Researcher: The site on this YafQ family toxin, from a Prevotellaceae type II toxin-antitoxin system, mixes greasy side chains with charged ones. How does a minibinder cover the former without stranding the latter?

Target: MELKVTTQFKKDLKRYKHHVNLMNSLEIVLCRLQEEGEVAPEYLPHPLRGDYKDCMECHVMDDFLLIWFDKSEPVIKLLRLGSHAELFGKGKKK

Starting binder: MKLYDKILDIILDFIDSGGKGLIALIRLLIEIEKVHEEAKKNGTSEEKFKDALIEVIKKMKKENNDKIFEEILKEVVNQ

Predicted structure:
Amino acid sequence: MELKVTTQFKKDLKRYKHHVNLMNSLEIVLCRLQEEGEVAPEYLPHPLRGDYKDCMECHVMDDFLLIWFDKSEPVIKLLRLGSHAELFGKGKKK
Amino acid sequence: MKLYDKILDIILDFIDSGGKGLIALIRLLIEIEKVHEEAKKNGTSEEKFKDALIEVIKKMKKENNDKIFEEILKEVVNQ
Repeated sequence: MELKVTTQFKKDLKRYKHHVNLMNSLEIVLCRLQEEGEVAPEYLPHPLRGDYKDCMECHVMDDFLLIWFDKSEPVIKLLRLGSHAELFGKGKKK
Repeated sequence: MKLYDKILDIILDFIDSGGKGLIALIRLLIEIEKVHEEAKKNGTSEEKFKDALIEVIKKMKKENNDKIFEEILKEVVNQ
């Protein structure tokens, strides 16, 4: 699989440039995503709906989500990295 | 911390090329943090810290056949 980066993903990544534990977990997740086209089950991958139709989400670590679009094989487009509140706005979803 | 922040920004600015070398750049960020933590622990001067960063980037350039590491090295040397 080929990983592509959106402008928003780059901004998200820059926001967390000092977050070392996130970078360590992200490297593991992205390596498998590139090599296998999927993430390990412990990262709880699942499809999204609505505005993120055809996108996948996983939990890179506690409170940090990765969102990608995977309907353009062999390309995976990395869309967002951030907390649930940051990515989905006000309040928690149940 | 001034030099460390500048180096992080330089590396992250190279990500904008459609994902080429993304994982290698994230690995570089991780390695640079390790050098930074050791420098903080030992009270290393910024000049010696810069020399250590240059050596890490050179090592990763040898391990990766991507021109972005050569460009990163140029930017870091000029700091």

Modeller: Its first helix faces target K10, K14, K17 and H18, while its second covers a largely hydrophobic stretch including target V5, M23, L26 and L30. Every structure and binding outcome here is computed, with no experimental support.

Researcher: What does the binder mutation pair L8A/L29V do?

Modeller: It is predicted to strengthen binding and becomes the working design. Both residues shrink: A8 on helix 1 still touches target K17, and V29 on helix 2 now reaches it too, where leucine only grazed target M23. Binder D5 gains a salt bridge to K17, so the pair may give that lysine room to settle.

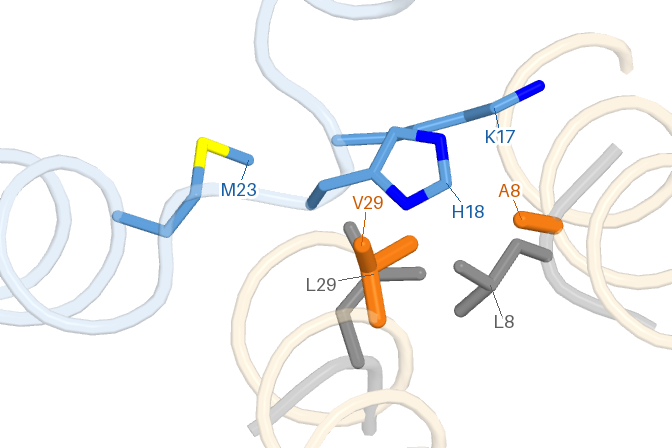
L8A/L29V near target K17, H18 and M23, with old side chains gray, new ones orange and target residues blue. Only one of the repeated predictions is pictured each time, with dashes for its possible hydrogen bonds; the text follows the consensus of the predictions, so the two can differ.

Researcher: And Y4S/D9N, both on helix 1?

Modeller: Predicted binding is about unchanged, so the working design stays. Serine loses the tyrosine's hydrogen bond to the target K17 backbone, while N9 replaces a salt bridge to K17 with a hydrogen bond. New contacts elsewhere may compensate.

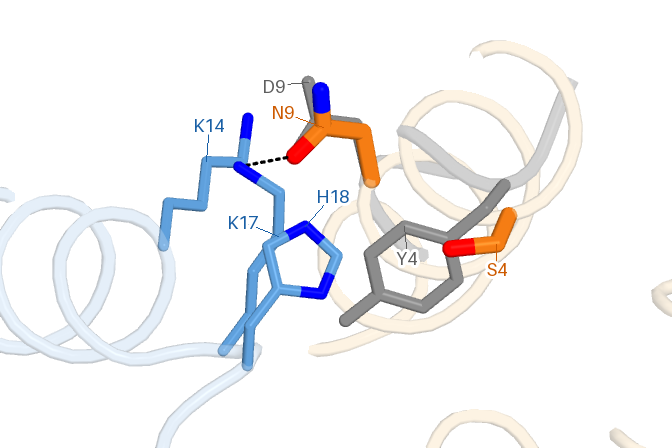
Y4S/D9N beside target K14, K17 and H18.

Researcher: How does I26Y/E37A fare on helix 2?

Modeller: The modelled interaction holds level, and neither mutation is kept. Tyrosine retains the isoleucine's contacts with target M23 and L26 and adds L13 and E27, but the binder's D5 salt bridge disappears. Position 37 has no lasting contact either way.

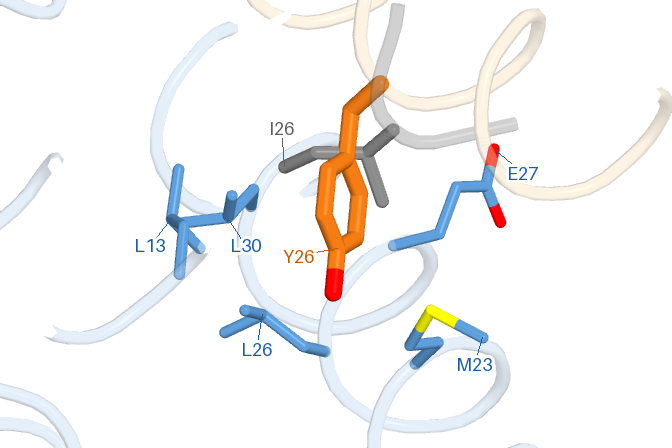
I26Y among target L13, M23, L26, E27 and L30.

Researcher: What about D9E/L12Q/I26M?

Modeller: A large predicted loss. The longer E9 loses target K17, and polar Q12 keeps target K14 but leaves L13. M26 touches more of the target than isoleucine does, so I suspect the helix 1 mutations, though this candidate cannot separate them.

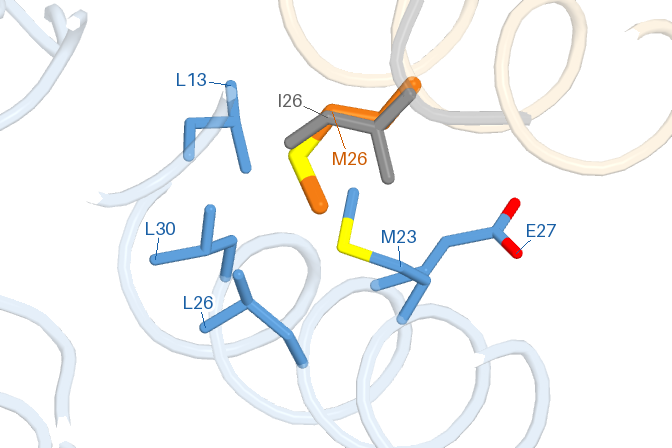
I26M with target L13, M23, L26, E27 and L30.

Researcher: Suppose helix 1 takes Y4H/D9W/D13R.

Modeller: That is predicted to bind much worse. H4 still hydrogen-bonds to target K17, but W9 trades the K17 salt bridge for packing on target K14. R13 loses the aspartate's links to target K10 and K14. Removing acids and adding a positive charge probably suits these lysines poorly.

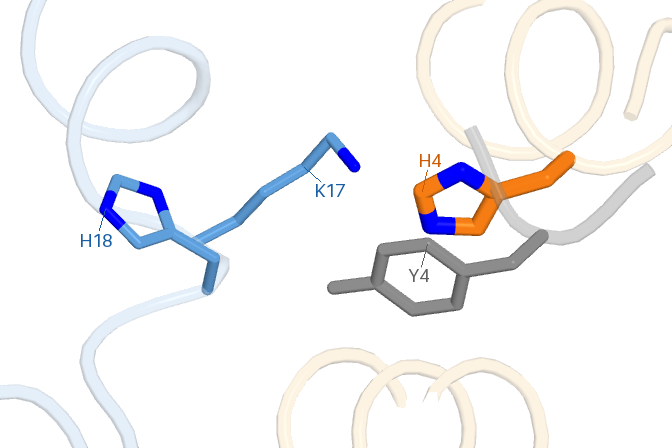
Y4H next to target K17 and H18.

Researcher: What happens with S17D/E33Q/V77E?

Modeller: The predicted effect is negative. D17 in the binder's loop keeps its backbone hydrogen bond with target V5, and position 77 stays off the interface. Q33 on helix 2 exchanges packing on target H18 for a hydrogen bond to the K17 backbone, while binder D5 and V29 lose their K17 contacts.

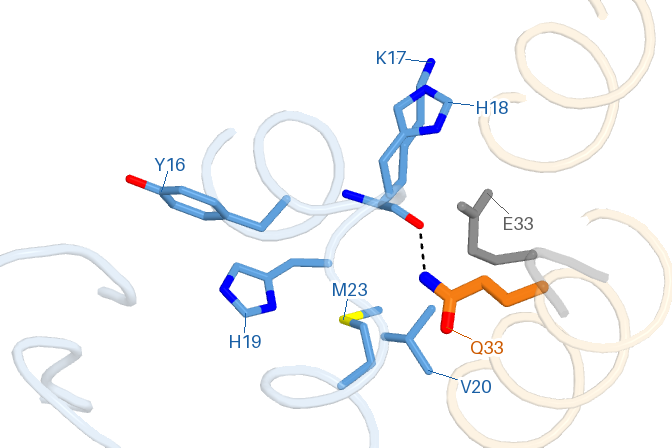
E33Q near target Y16, K17, H18, H19, V20 and M23.

Researcher: And L22A/E33R?

Modeller: The modelled interaction gets far weaker. L22, early in helix 2, rests on target L3 and V5, whereas alanine scarcely reaches V5, probably leaving a hydrophobic gap. R33 hydrogen-bonds to target H18 but also brings positive charge near K17.

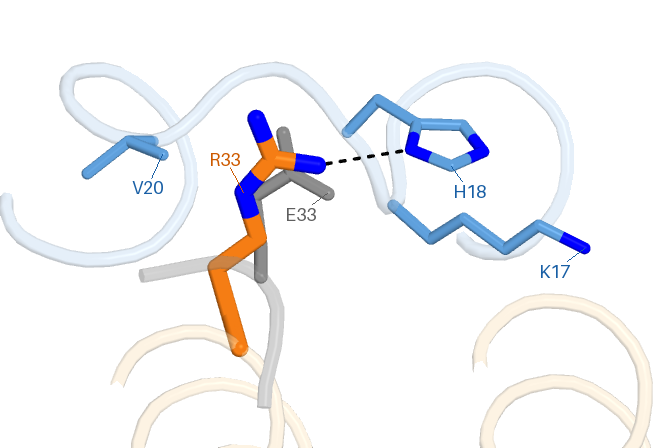
E33R beside target K17, H18 and V20.

Researcher: Where does D13E/G19M lead?

Modeller: To a predicted loss. E13 keeps the salt bridge with target K14 but not the backbone hydrogen bond to K10. M19 reaches target E2, L3 and K4, yet neighbouring binder I15 and S17 lose their backbone hydrogen bonds. Replacing a flexible glycine may distort the loop.

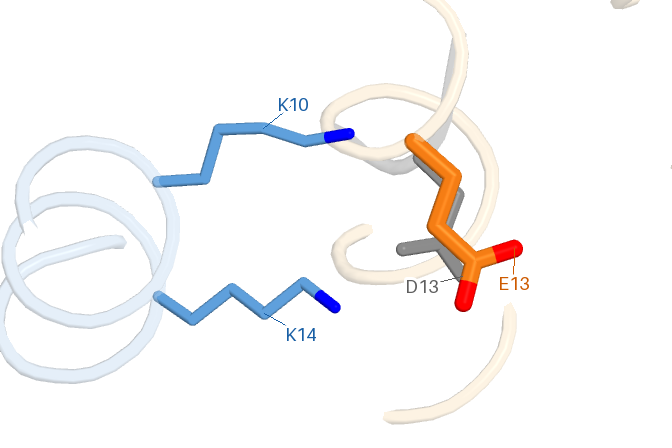
D13E with target K10 and K14.

Researcher: How about Y4H/D9T/I15M?

Modeller: It is predicted to weaken binding sharply. H4 packs on target H18 instead of bonding to K17, and T9 only brushes the lysines. M15 in the loop holds target K10 but shifts from V5 to L13, so both polar and hydrophobic anchoring may suffer.

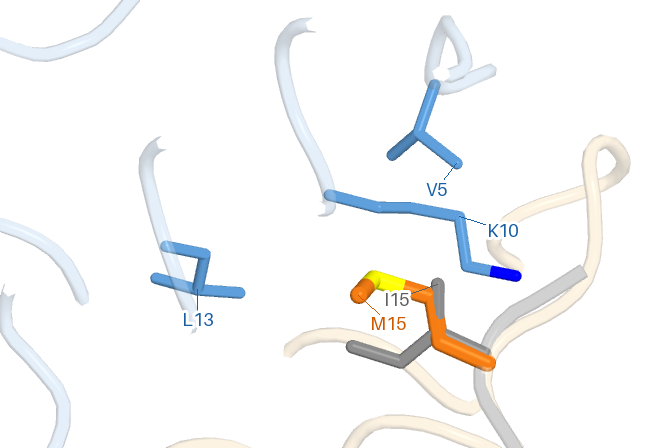
I15M among target V5, K10 and L13.

Researcher: What comes of L12N/I23K/K34I?

Modeller: A large predicted loss, with no reliable bound arrangement to inspect. In the working design, L12 lies against target L13 and K14, and I23 against L3, L30, C31 and Q34. Polar replacements plausibly spoil both patches, obscuring any effect at the peripheral position 34.

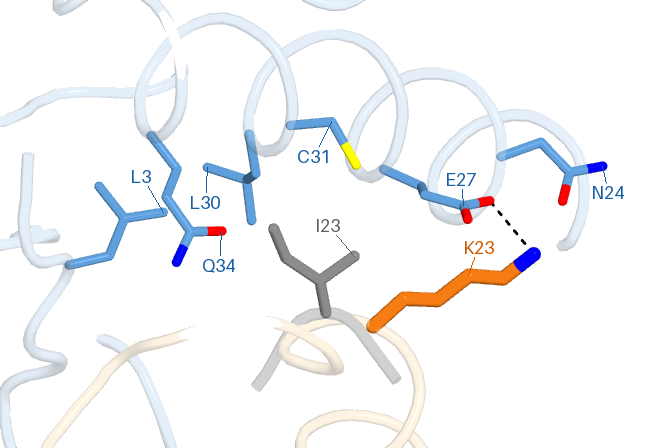
The I23K site, with target L3, N24, E27, L30, C31 and Q34.

Researcher: And S17E/I68V?

Modeller: This candidate is predicted to bind worse. E17 preserves the backbone bond to target V5, and position 68 on helix 4 has no persistent target contact before or after. The contacts do not explain the result.

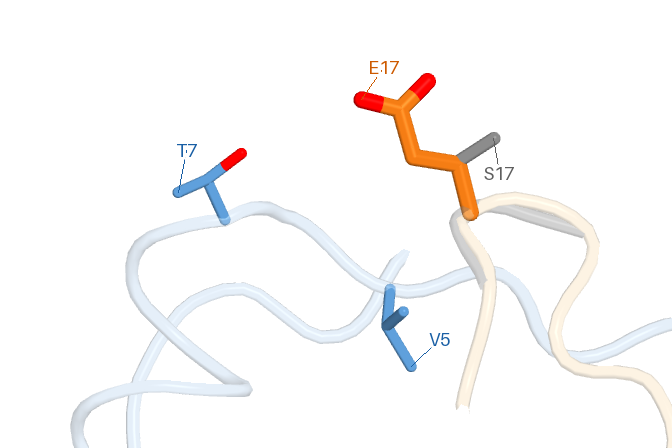
S17E near target V5 and T7.

Researcher: What does A8K/V29I/E33L do?

Modeller: The predicted effect is strongly negative. K8 adds a hydrogen bond to target H18, and L33 keeps the glutamate's packing partners. However, I29 moves from target K17 to M23, and the binder's D5 salt bridge goes. Bulk and positive charge may disturb the space around K17.

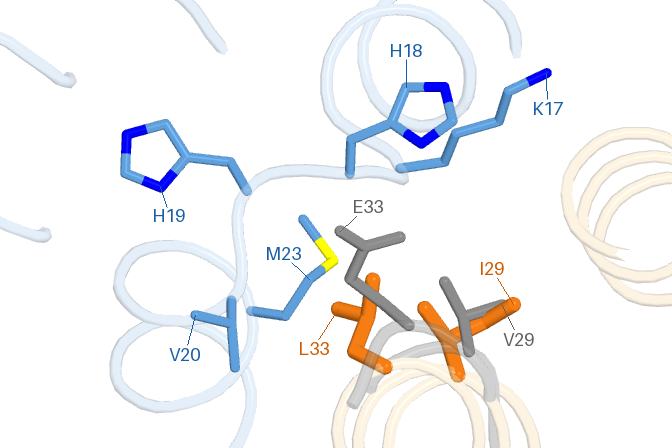
V29I/E33L near target K17, H18, H19, V20 and M23.

Researcher: How does Y4S/E33V compare?

Modeller: The modelled interaction gets weaker. S4 again gives up the bond to target K17, while V33 still touches target H18 and V20. Since Y4S is tolerated alongside D9N, losing the acid at 33 may matter, although the backgrounds differ.

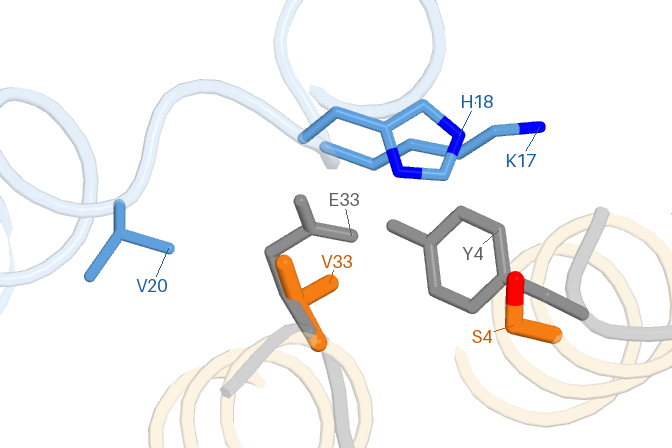
Y4S/E33V beside target K17, H18 and V20.

Researcher: And I26T/E33L?

Modeller: That is predicted to weaken binding. Smaller, polar T26 loses target L26 and hardly meets M23. L33 retains target H18 and V20, but binder D5 and V29 let go of K17. Either mutation could be responsible.

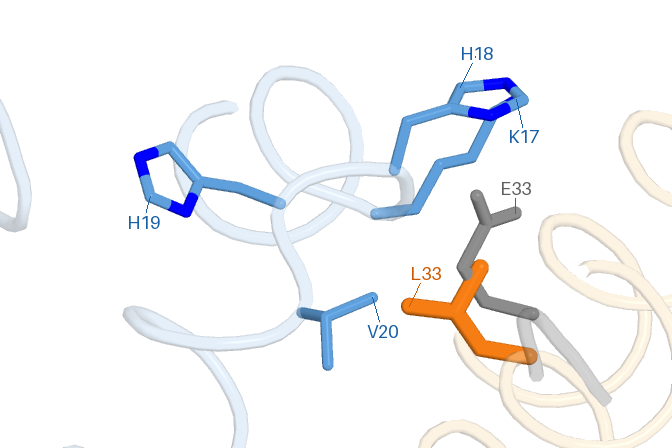
E33L with target K17, H18, H19 and V20.

Researcher: What about G18L/I30H?

Modeller: It is predicted to bind far worse. Leucine in the loop makes no more contact with target L3 and K4 than glycine does. H30 on helix 2 keeps target N24 but swaps M23 for V20, perhaps because its polar ring fits poorly against methionine.

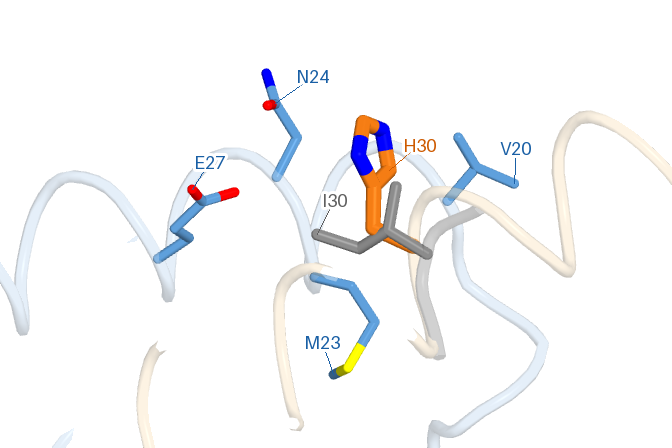
I30H among target V20, M23, N24 and E27.

Researcher: Suppose the binder carries D13E/L22E.

Modeller: The predicted loss is large, and the binder finds no dependable placement. E22 would put a charge where leucine covers target L3 and V5, a likely burial penalty. D13E changes the link to target K10 and K14 as well, so the blame may be shared.

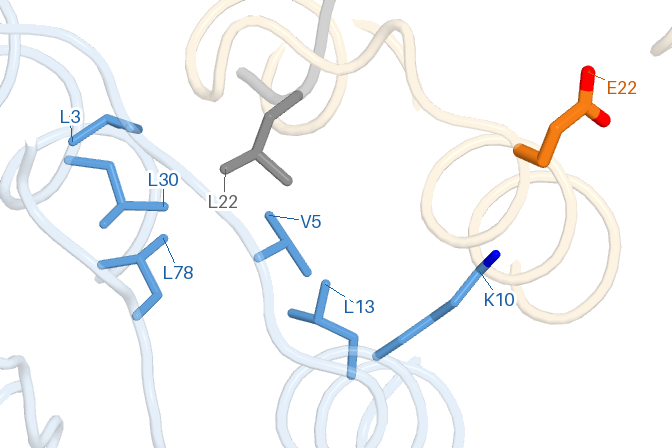
L22E overlaid on the earlier design's pose, with target L3, V5, K10, L13, L30 and L78.

Researcher: How does D9N/D16E/K34L fare?

Modeller: It is predicted to bind better and becomes the working design. N9 hydrogen-bonds to target K17 in place of the salt bridge, and binder L12 regains contact with that lysine. Position 16 only skims target V5, before and after. L34 packs on target V20, which lysine hardly reaches. That hydrophobic match is a plausible contributor, but no candidate isolates it.

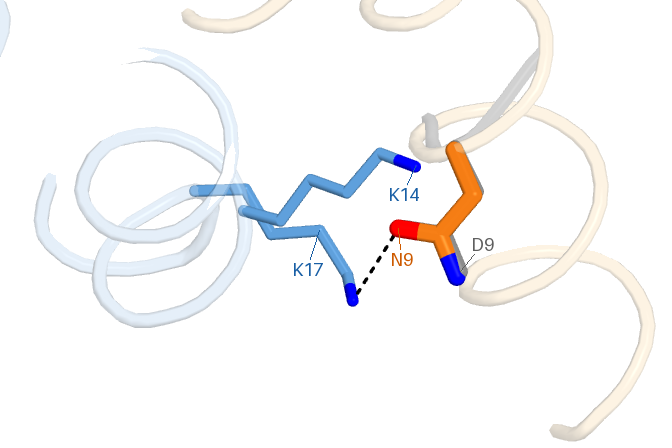
D9N beside target K14 and K17.

Researcher: And D13Q/G18M/I30L on that design?

Modeller: The modelled interaction gets much weaker, leaving no trustworthy pose. Q13 removes the charge that pairs with target K14, M18 replaces a loop glycine, and L30 reshapes the side chain lying on target M23 and N24. Any of these could contribute.

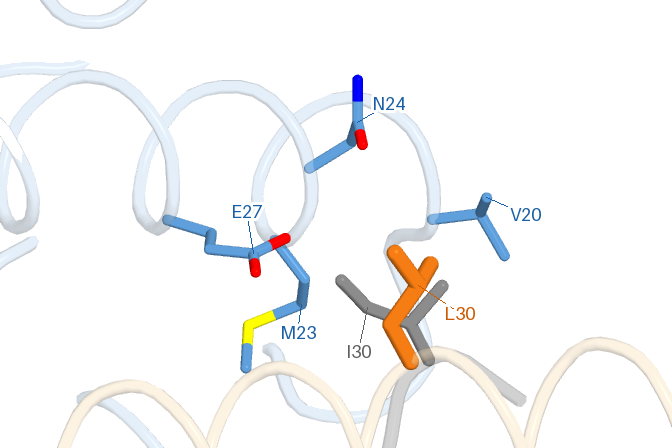
The I30L site, with target V20, M23, N24 and E27.

Researcher: Which design comes out best overall?

Modeller: The one carrying L8A/D9N/D16E/L29V/K34L. It is predicted to bind better than the start, with a confidently modelled interface.

Final binder: MKLYDKIANIILDFIESGGKGLIALIRLVIEIELVHEEAKKNGTSEEKFKDALIEVIKKMKKENNDKIFEEILKEVVNQ

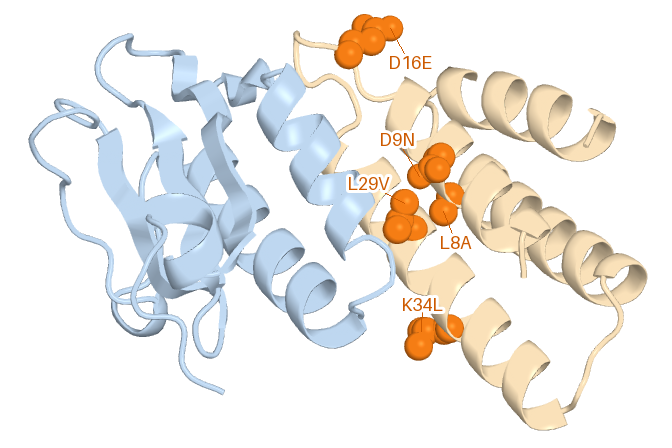
The final complex, with the target pale blue, the binder pale orange and side chains that differ from the start as orange spheres.

Researcher: So what does this target want from a binder?

Modeller: The predictions favor compact A8 and V29 around target K17, with D5 supplying an acid and position 9 a short polar partner, asparagine or aspartate. They favor D13 against target K10 and K14, and E33 beside H18 and V20. Binder R27 pairs with target E27, though no candidate varies it.

The favored hydrophobic surface uses binder L12, I15, L22, I23, I26 and I30, with L34 extending it onto target V20. Tyrosine appears tolerated at 26. The loop keeps S17, bonded through its backbone to target V5, and glycines at 18 and 19.

The predictions argue against polar or charged residues in that hydrophobic surface, shrinking L22, adding positive charge near the target's lysines and putting bulk in the loop. Because the mutations come in groups, these preferences are inferences about each position.